Nanobody designs against a NIPSNAP domain-containing protein

The target is a NIPSNAP domain-containing protein from Bacilli, possibly a single domain of it: MEVRLTKYRIKEGKSKRVDEWMDMLNENMDKVLIILKNENLYVETMFREKSSDGEFLYWYAIKGREVEVELTEEETNNKNEIIKKHMEFWEECIVPEEQPVINTEVVMIPKNIQEKMN

The starting nanobody, numbered sequentially rather than by an antibody scheme, is: QVQLQESGGGLVQAGSSLRLACAATGSTDRIFKIGWYRQAPGKQRGMVAIIKSSGGTEYADSVKGRFTISRDNAKNTVYLQMNSLKPEDTATYYCHAKGFTEDFWELKTLEYWGQGTQVTVSS

Backbone model:
Amino acid sequence: MEVRLTKYRIKEGKSKRVDEWMDMLNENMDKVLIILKNENLYVETMFREKSSDGEFLYWYAIKGREVEVELTEEETNNKNEIIKKHMEFWEECIVPEEQPVINTEVVMIPKNIQEKMN
Amino acid sequence: QVQLQESGGGLVQAGSSLRLACAATGSTDRIFKIGWYRQAPGKQRGMVAIIKSSGGTEYADSVKGRFTISRDNAKNTVYLQMNSLKPEDTATYYCHAKGFTEDFWELKTLEYWGQGTQVTVSS
């Protein structure tokens, strides 16, 4: 199990496009969950911060080990359509090569919850 | 893995038209952006036109109004219609595509390039 936090800088003037990006993910949650199943992601959360230093998107994830996942043709097409939209938004809205990974110090998960992530 | 094959280049006179084609094969369902770049001898490779899977297009200022990019999804082929060609359009034209990897967690993209097709515009 791996826990990661990544910090991305949002390009100036792209705040509304990021709103649209988040709406796209929320409106397509059924297809987003296919992506999580395929990648063995247990949790994925995005946070946004506005400050005097800029606007940032934080991507928090909990990923299990690699597993073989069988998807139907319909599931594969649905996830690929969402990933394409996600990558287009990412390239439009995110400043490349900014401090992408924040060190993980401690992971605290209650035992009964952690057992469902294995 | 994606392979890109360009066609349609040639020698033409100024004011003429050409249509380039880029046929994509392989894992084309993961391509989210595809387009054309060009490089003249002694110059850096530069963007000409791009089409996204969403349908959005982008053009270099030097070709706006003269070039049109389009896509035939059934054939997995992207076209560049080049009208009112000028000698300064002389270059090798390369098809370029970006695709995503299976690892959504890593947010990695892969870039693919064709071999290039020569366009020569004589005055």
């Amino acid at each position: 199990m791996e826990v990661r936090l990544t910090k991305y800088r949002i390009k100036e003037g792209k705040s509304k496009r990021v709103d649209e990006w988040m709406d796209m993910l929320n409106e397509n949650m059924d297809k987003v969950l296919i992506i999580l199943k395929n990648e063995n992601l247990y949790v994925e959360t995005m946070f946004r911060e506005k400050s005097s230093d800029g606007e940032f998107l934080y991507w928090y994830a909990i990923k299990g080990r690699e597993v073989e996942v069988e998807l139907t043709e319909e599931e594969t097409n649905n996830k690929n359509e969402i990933i394409k939209k996600h990558m287009e938004f990412w390239e439009e809205c995110i400043v490349p090569e900014e401090q992408p990974v924040i060190n993980t110090e401690v992971v605290m998960i209650p035992k009964n919850i952690q057992e469902k992530m294995n | 893995q994606v392979q890109l094959q360009e066609s349609g280049g040639g020698l033409v006179q100024a004011g003429s038209s050409l249509r380039l084609a880029c046929a994509a094969t392989g894992s084309t369902d993961r391509i989210f952006k595809i387009g054309w770049y060009r490089q003249a001898p002694g110059k850096q490779r530069g963007m000409v036109a791009i089409i996204k899977s969403s349908g959005g297009t982008e053009y270099a200022d030097s070709v706006k109004g003269r070039f049109t990019i389009s896509r035939d999804n059934a054939k997995n082929t992207v076209y560049l219609q080049m009208n009112s060609l000028k000698p300064e359009d002389t270059a090798t034209y390369y098809c370029h595509a970006k695709g995503f990897t299976e690892d959504f967690w890593e947010l990695k993209t892969l870039e693919y390039w064709g071999q290039g097709t020569q366009v020569t515009v004589s005055s």

All structures and binding effects described here are computed predictions that still await experimental testing.

The first candidate carries Ile34Thr in CDR1, and its predicted affinity is essentially unchanged. Neither side chain makes a persistent contact with the target, so the smaller, more polar residue has no evident interaction to gain or lose. The starting design remains the template, the best design so far and the one on which the next mutation is made.

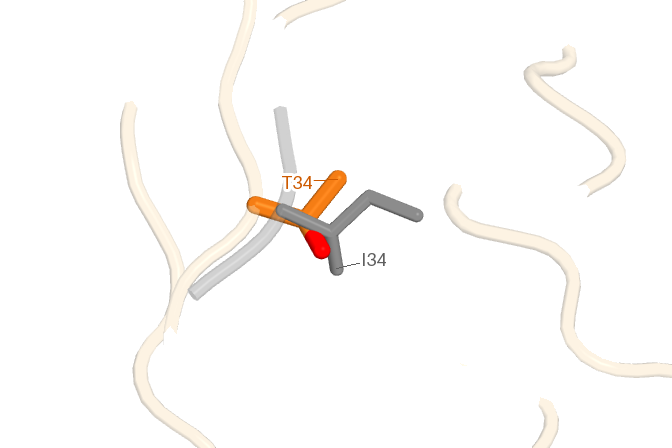
Ile34Thr is shown with the old side chain in gray and the new one in orange; target residues, blue in these close-ups, are too distant to appear here. Here and below, any dashes link polar atoms that lie close in one sampled model; the description keeps to bonds found in a majority of the models.

Phe104Thr, in CDR3, also leaves predicted affinity about where it was. The phenylalanine rests against the target's Ile35, Leu41, Trp59 and His86 and makes a backbone hydrogen bond to Glu39, whereas threonine contacts only Ile83. The contacts do not explain why giving up so much costs so little. The template keeps Phe104.

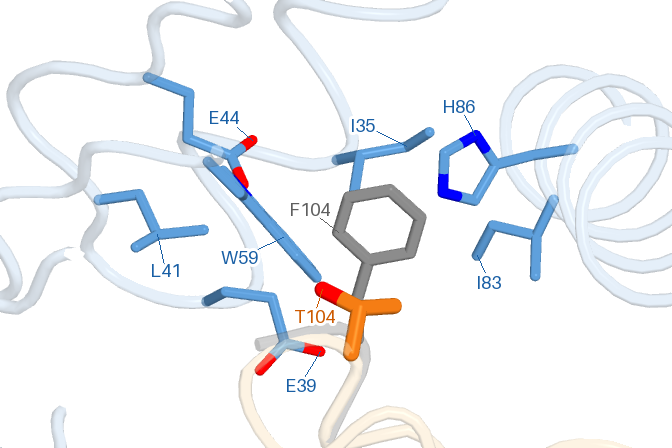
Phe104Thr is shown with target residues Ile35, Glu39, Leu41, Glu44, Trp59, Ile83 and His86.

With Trp105Phe, next along CDR3, the complex is predicted to be about as stable as before. Tryptophan lies against the target's strand residues Glu2, Arg4, Ala61 and Lys63 and the loop residue Leu41. Phenylalanine reaches the same set, which suggests that a single ring covers this patch adequately. The mutation is not carried forward.

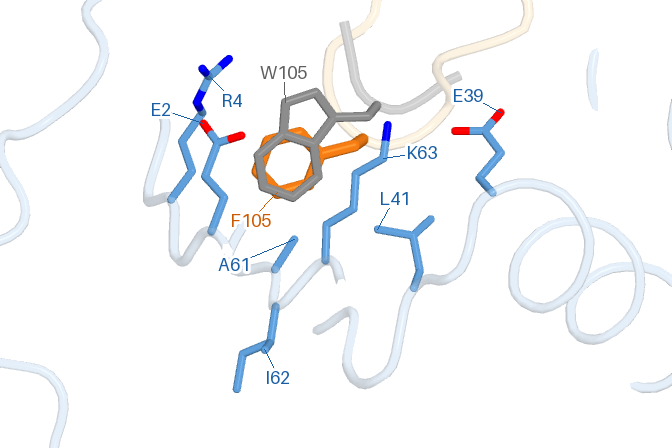
Trp105Phe is shown with target residues Glu2, Arg4, Glu39, Leu41, Ala61, Ile62 and Lys63.

Trp105Met is likewise expected to bind about as well as the template. Methionine loses the contact with the target's Glu2 but retains Arg4, Leu41, Ala61 and Lys63. The site seems to accept a sizeable nonpolar side chain whether or not it is aromatic. Trp105 stays.

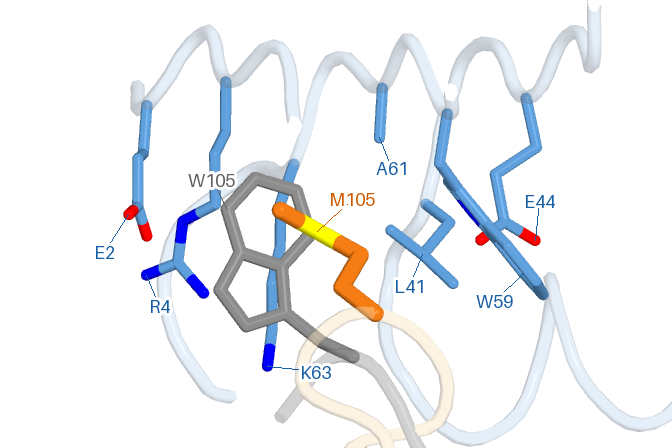
Trp105Met is shown with target residues Glu2, Arg4, Leu41, Glu44, Trp59, Ala61 and Lys63.

Ser54Tyr, in CDR2, increases predicted affinity. Serine hydrogen-bonds to the target's Glu88 through both side chain and backbone. Tyrosine keeps the backbone bond and spreads over Glu81, Lys84, Lys85 and Glu88 on a helix. Although these residues are charged, their aliphatic stems offer a surface for a flat ring. The binder's Gly55 also gains a backbone hydrogen bond to Glu88. Together these additions appear to outweigh the loss of the serine's side-chain bond and of those from the binder's Ser53 to Glu88 and Asp29 to Asn80. This candidate becomes the template.

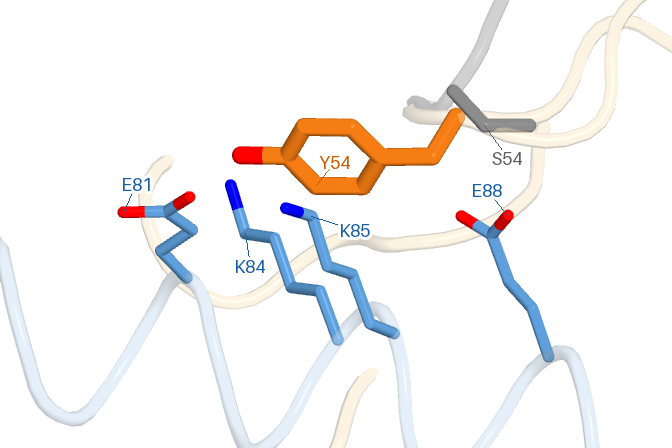
Ser54Tyr is shown with target residues Glu81, Lys84, Lys85 and Glu88.

Tyr54Arg is expected to be a much weaker binder. The tyrosine covered the target's helix from Glu81 to Glu88, but the arginine variant cannot be placed on the target reliably, so its contacts are unknown. Arginine might pair with the glutamates, yet it could also be repelled by Lys84 and Lys85, and it lacks the aromatic ring. Tyr54 is retained.

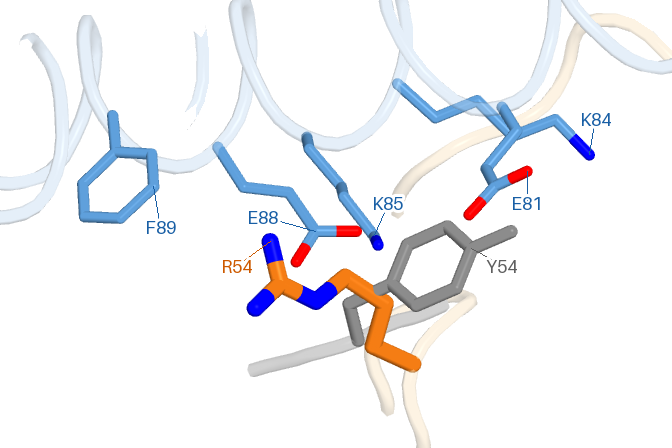
Tyr54Arg is overlaid on the template's pose, with target residues Glu81, Lys84, Lys85, Glu88 and Phe89.

Phe32Trp, in CDR1, is predicted to stabilize the complex. Phenylalanine contacts Lys84, Met87 and Glu91 on the same target helix, and tryptophan keeps these while extending to Glu88. The binder's Lys98 no longer packs against Glu91, though their salt bridge persists. The larger ring system probably covers the helix face more fully. Trp32 joins Tyr54 in the template.

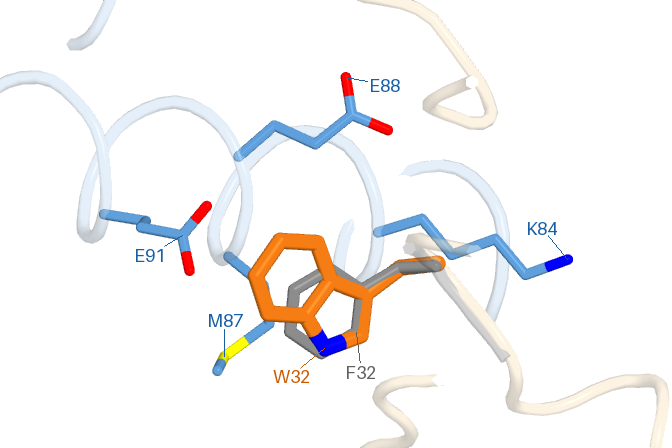
Phe32Trp is shown with target residues Lys84, Met87, Glu88 and Glu91.

Predicted affinity decreases with Tyr54Gln. Glutamine preserves the backbone hydrogen bond to the target's Glu88 and touches Lys85 and Glu88, but it misses Glu81 and Lys84, which the tyrosine reaches. The binder's Ser53 regains its bond to Glu88 while Gly55 loses its own. A narrow, flexible amide seems to be an incomplete substitute for the ring, and the template is unchanged.

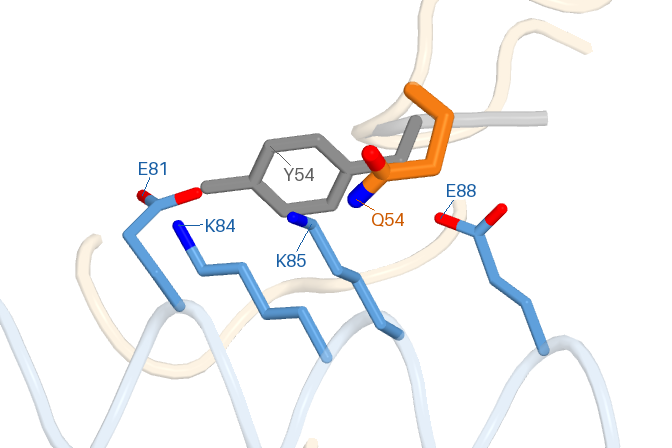
Tyr54Gln is shown with target residues Glu81, Lys84, Lys85 and Glu88.

Lys52Tyr, also in CDR2, is predicted to destabilize the complex strongly. Both side chains lie against the target's Glu88, but the neighboring contacts differ: the binder's Tyr54 loses Glu81, and the backbone bonds from Tyr54 and Gly55 to Glu88 disappear. The bulky ring may shift the loop, and the mutation also removes a positive charge beside an acidic residue. Lys52 stays.

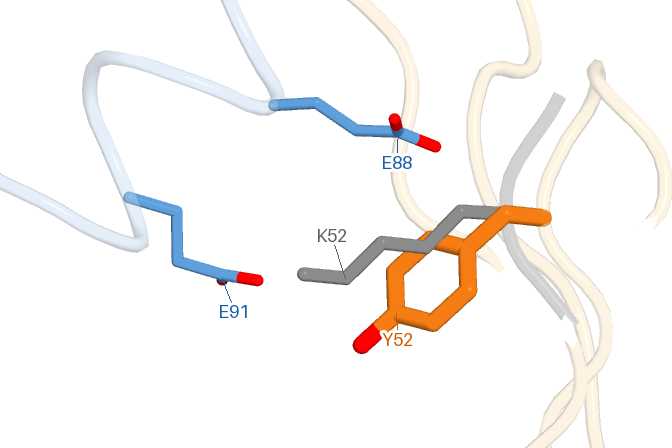
Lys52Tyr is shown with target residues Glu88 and Glu91.

The candidate with Phe100Pro, in CDR3, shows a large decrease in predicted affinity. Phenylalanine sits against the target's Asn80, Ile83 and Lys84, while proline touches only Met87. Proline has little reach and restricts the backbone, so lost packing and an altered loop shape could both contribute. The template keeps Phe100.

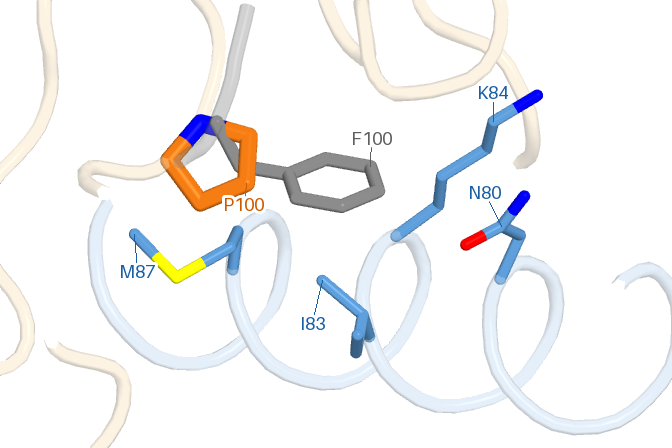
Phe100Pro is shown with target residues Asn80, Ile83, Lys84 and Met87.

For Lys52Asp, predicted affinity falls sharply. The lysine rested on the target's Glu88, and the aspartate variant yields no trustworthy binding arrangement to compare. A negative charge near Glu88 and Glu91 would plausibly be repelled. Taken with the tyrosine result, this suggests that the position benefits from lysine's positive charge, its slender shape or both, and the lysine is kept.

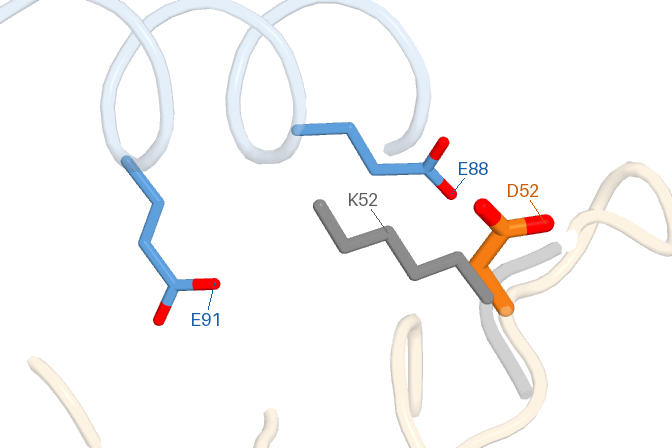
Lys52Asp is overlaid on the template's pose, with target residues Glu88 and Glu91.

Glu106Asp, in CDR3, is expected to be a stronger binder. Glutamate packs against the target's Arg4 and forms a salt bridge with it, whereas the shorter aspartate only grazes it. Other binder residues lose contacts too: Phe100 with Lys84, Phe104 with Glu44, and Leu107 with Trp59. These losses do not account for the gain, and a more favorable loop conformation is only a guess. Asp106 enters the template alongside Trp32 and Tyr54.

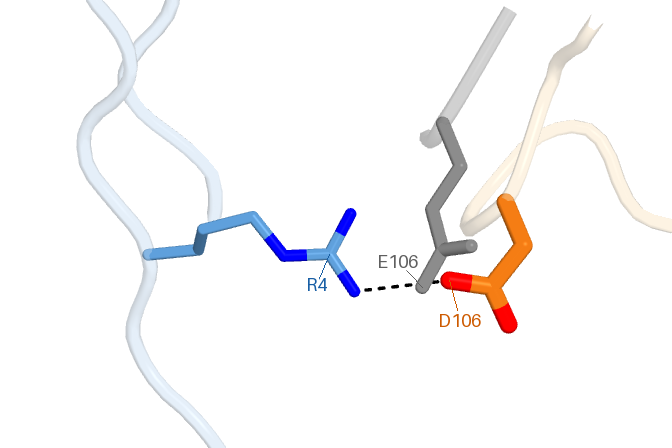
Glu106Asp is shown with target residue Arg4.

On this template, Tyr54Glu greatly decreases predicted affinity. Of the tyrosine's partners on the target, glutamate keeps only Glu88, where it brings like charges together and lacks the backbone hydrogen bond. The binder's Gly55 loses its backbone bond to Glu88, as does Trp105 to Arg4. A regained bond from Ser53 to Glu88 and a shift of Phe104 from Ile83 toward Glu44 and His86 do not compensate. Repulsion probably adds to the cost of removing the ring, and Tyr54 remains.

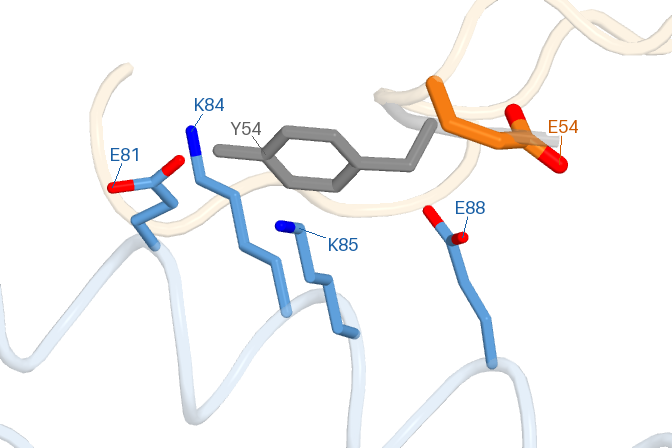
Tyr54Glu is shown with target residues Glu81, Lys84, Lys85 and Glu88.

Tyr54Arg, now tried with Trp32 and Asp106 present, is again expected to be a far weaker binder. No dependable model of the complex emerges to set against the tyrosine's broad contact with the helix. Since both charge signs fare worse than neutral glutamine did, this mixed acidic and basic surface appears to suit an uncharged residue, preferably the ring. The template stands.

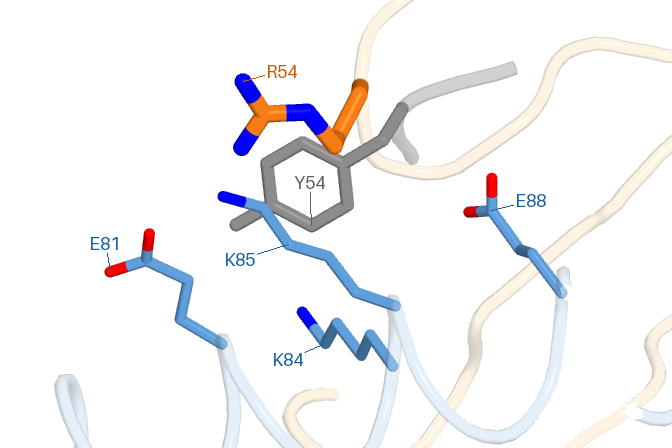
Tyr54Arg is overlaid on the current template's pose, with target residues Glu81, Lys84, Lys85 and Glu88.

Phe100Ile is predicted to destabilize the complex. In this template the phenylalanine contacts the target's Asn80, Ile83 and Met87, and isoleucine keeps the first two while trading Met87 for Lys84. The binder's Phe104 recovers Glu44 and Leu107 recovers Trp59, without offsetting the change. A branched aliphatic group may fit the helix less well than a flat ring, and it is not adopted.

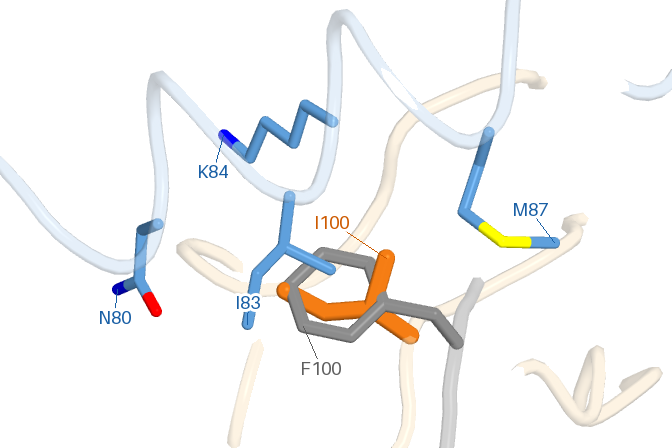
Phe100Ile is shown with target residues Asn80, Ile83, Lys84 and Met87.

With Phe100Leu, the decrease in predicted affinity is large. Leucine touches the target's Ile83 and Lys84, giving up Asn80 and Met87. Further along CDR3, Phe104 and Trp105 lose their backbone bonds to Glu39 and Arg4 respectively, and Trp105 leaves Ile62. The binder does gain a backbone bond from Ile31 to Lys84, plus packing of Phe104 on Glu39 and Leu107 on Trp59. The spread of changes suggests that Phe100, which is kept, helps position the whole loop.

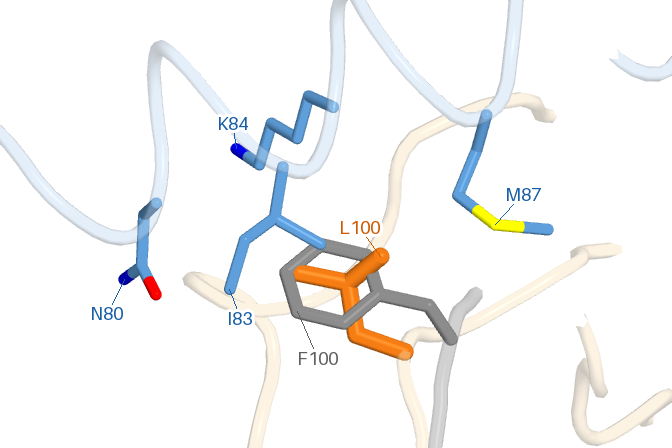
Phe100Leu is shown with target residues Asn80, Ile83, Lys84 and Met87.

Phe100Val is also expected to be a much weaker binder. Valine retains the target's Ile83 and Met87 but falls short of Asn80. The binder's Trp105 loses its backbone bond to Arg4, and Arg30 approaches the like-charged Lys79 of the target, although Phe104 adds Glu44 and His86. Hydrophobicity alone seems insufficient at position 100, where no smaller side chain tried matches the ring. Phe100 stays.

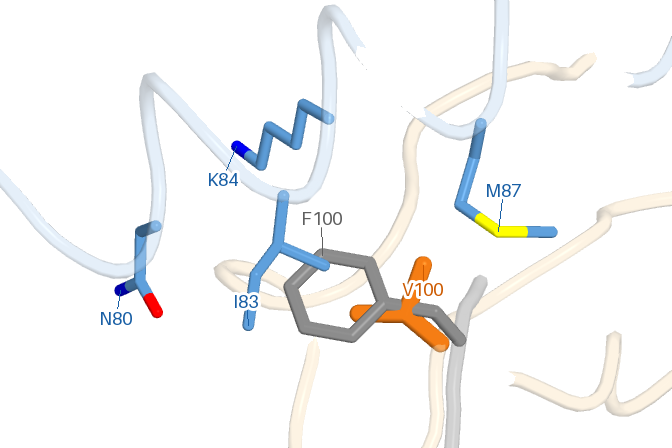
Phe100Val is shown with target residues Asn80, Ile83, Lys84 and Met87.

Thr109His, in CDR3, decreases predicted affinity. Threonine only brushes the target's Met87, while histidine packs against it, and the binder also gains contacts from Phe100 to Lys84, Phe104 to His86 and Leu107 to Trp59. The added contacts leave the decline unexplained, though partly burying a polar ring against methionine might carry a cost. Thr109 is retained.

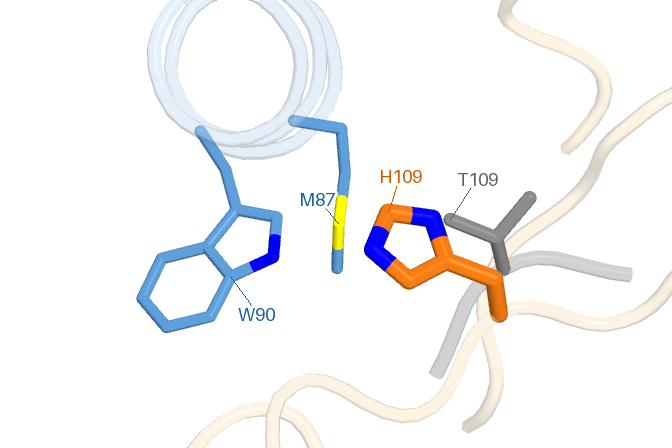
Thr109His is shown with target residues Met87 and Trp90.

The best design overall is Phe32Trp/Ser54Tyr/Glu106Asp, which has a confidently modelled interface and is expected to be a much stronger binder than the starting nanobody. Its sequence is: QVQLQESGGGLVQAGSSLRLACAATGSTDRIWKIGWYRQAPGKQRGMVAIIKSYGGTEYADSVKGRFTISRDNAKNTVYLQMNSLKPEDTATYYCHAKGFTEDFWDLKTLEYWGQGTQVTVSS

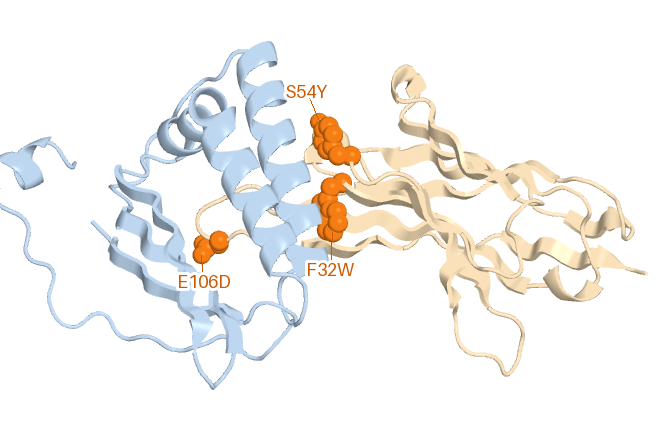
The whole final complex is shown with the target in pale blue, the binder in pale orange and the side chains that differ from the start as orange spheres.

For this target, the predictions favor aromatic side chains along the helical stretch from Asn80 to Glu91. The binder's Trp32 covers Lys84, Met87, Glu88 and Glu91, Tyr54 covers Glu81, Lys84, Lys85 and Glu88, and Phe100 covers Asn80, Ile83 and Met87. The target's Glu88 is a focal point, taking backbone hydrogen bonds from binder residues 53 to 55 with Lys52 alongside. The binder's Lys33 and Lys98 form salt bridges with Glu91, and Asp29 hydrogen-bonds to Asn80 and Lys84, though none of these three was varied.

The tip of CDR3, which reaches the target's strands, appears more forgiving. In the starting design, position 104 tolerates threonine and position 105 accepts phenylalanine or methionine. At 106, aspartate is favored over glutamate despite the lost salt bridge. The binder's Asp103 lies near the target's acidic Glu39 and Glu66, a possible liability that remains untested. The predictions argue against glutamine and especially a charge of either sign at 54, tyrosine or aspartate at 52, proline or branched aliphatic residues at 100, and histidine at 109.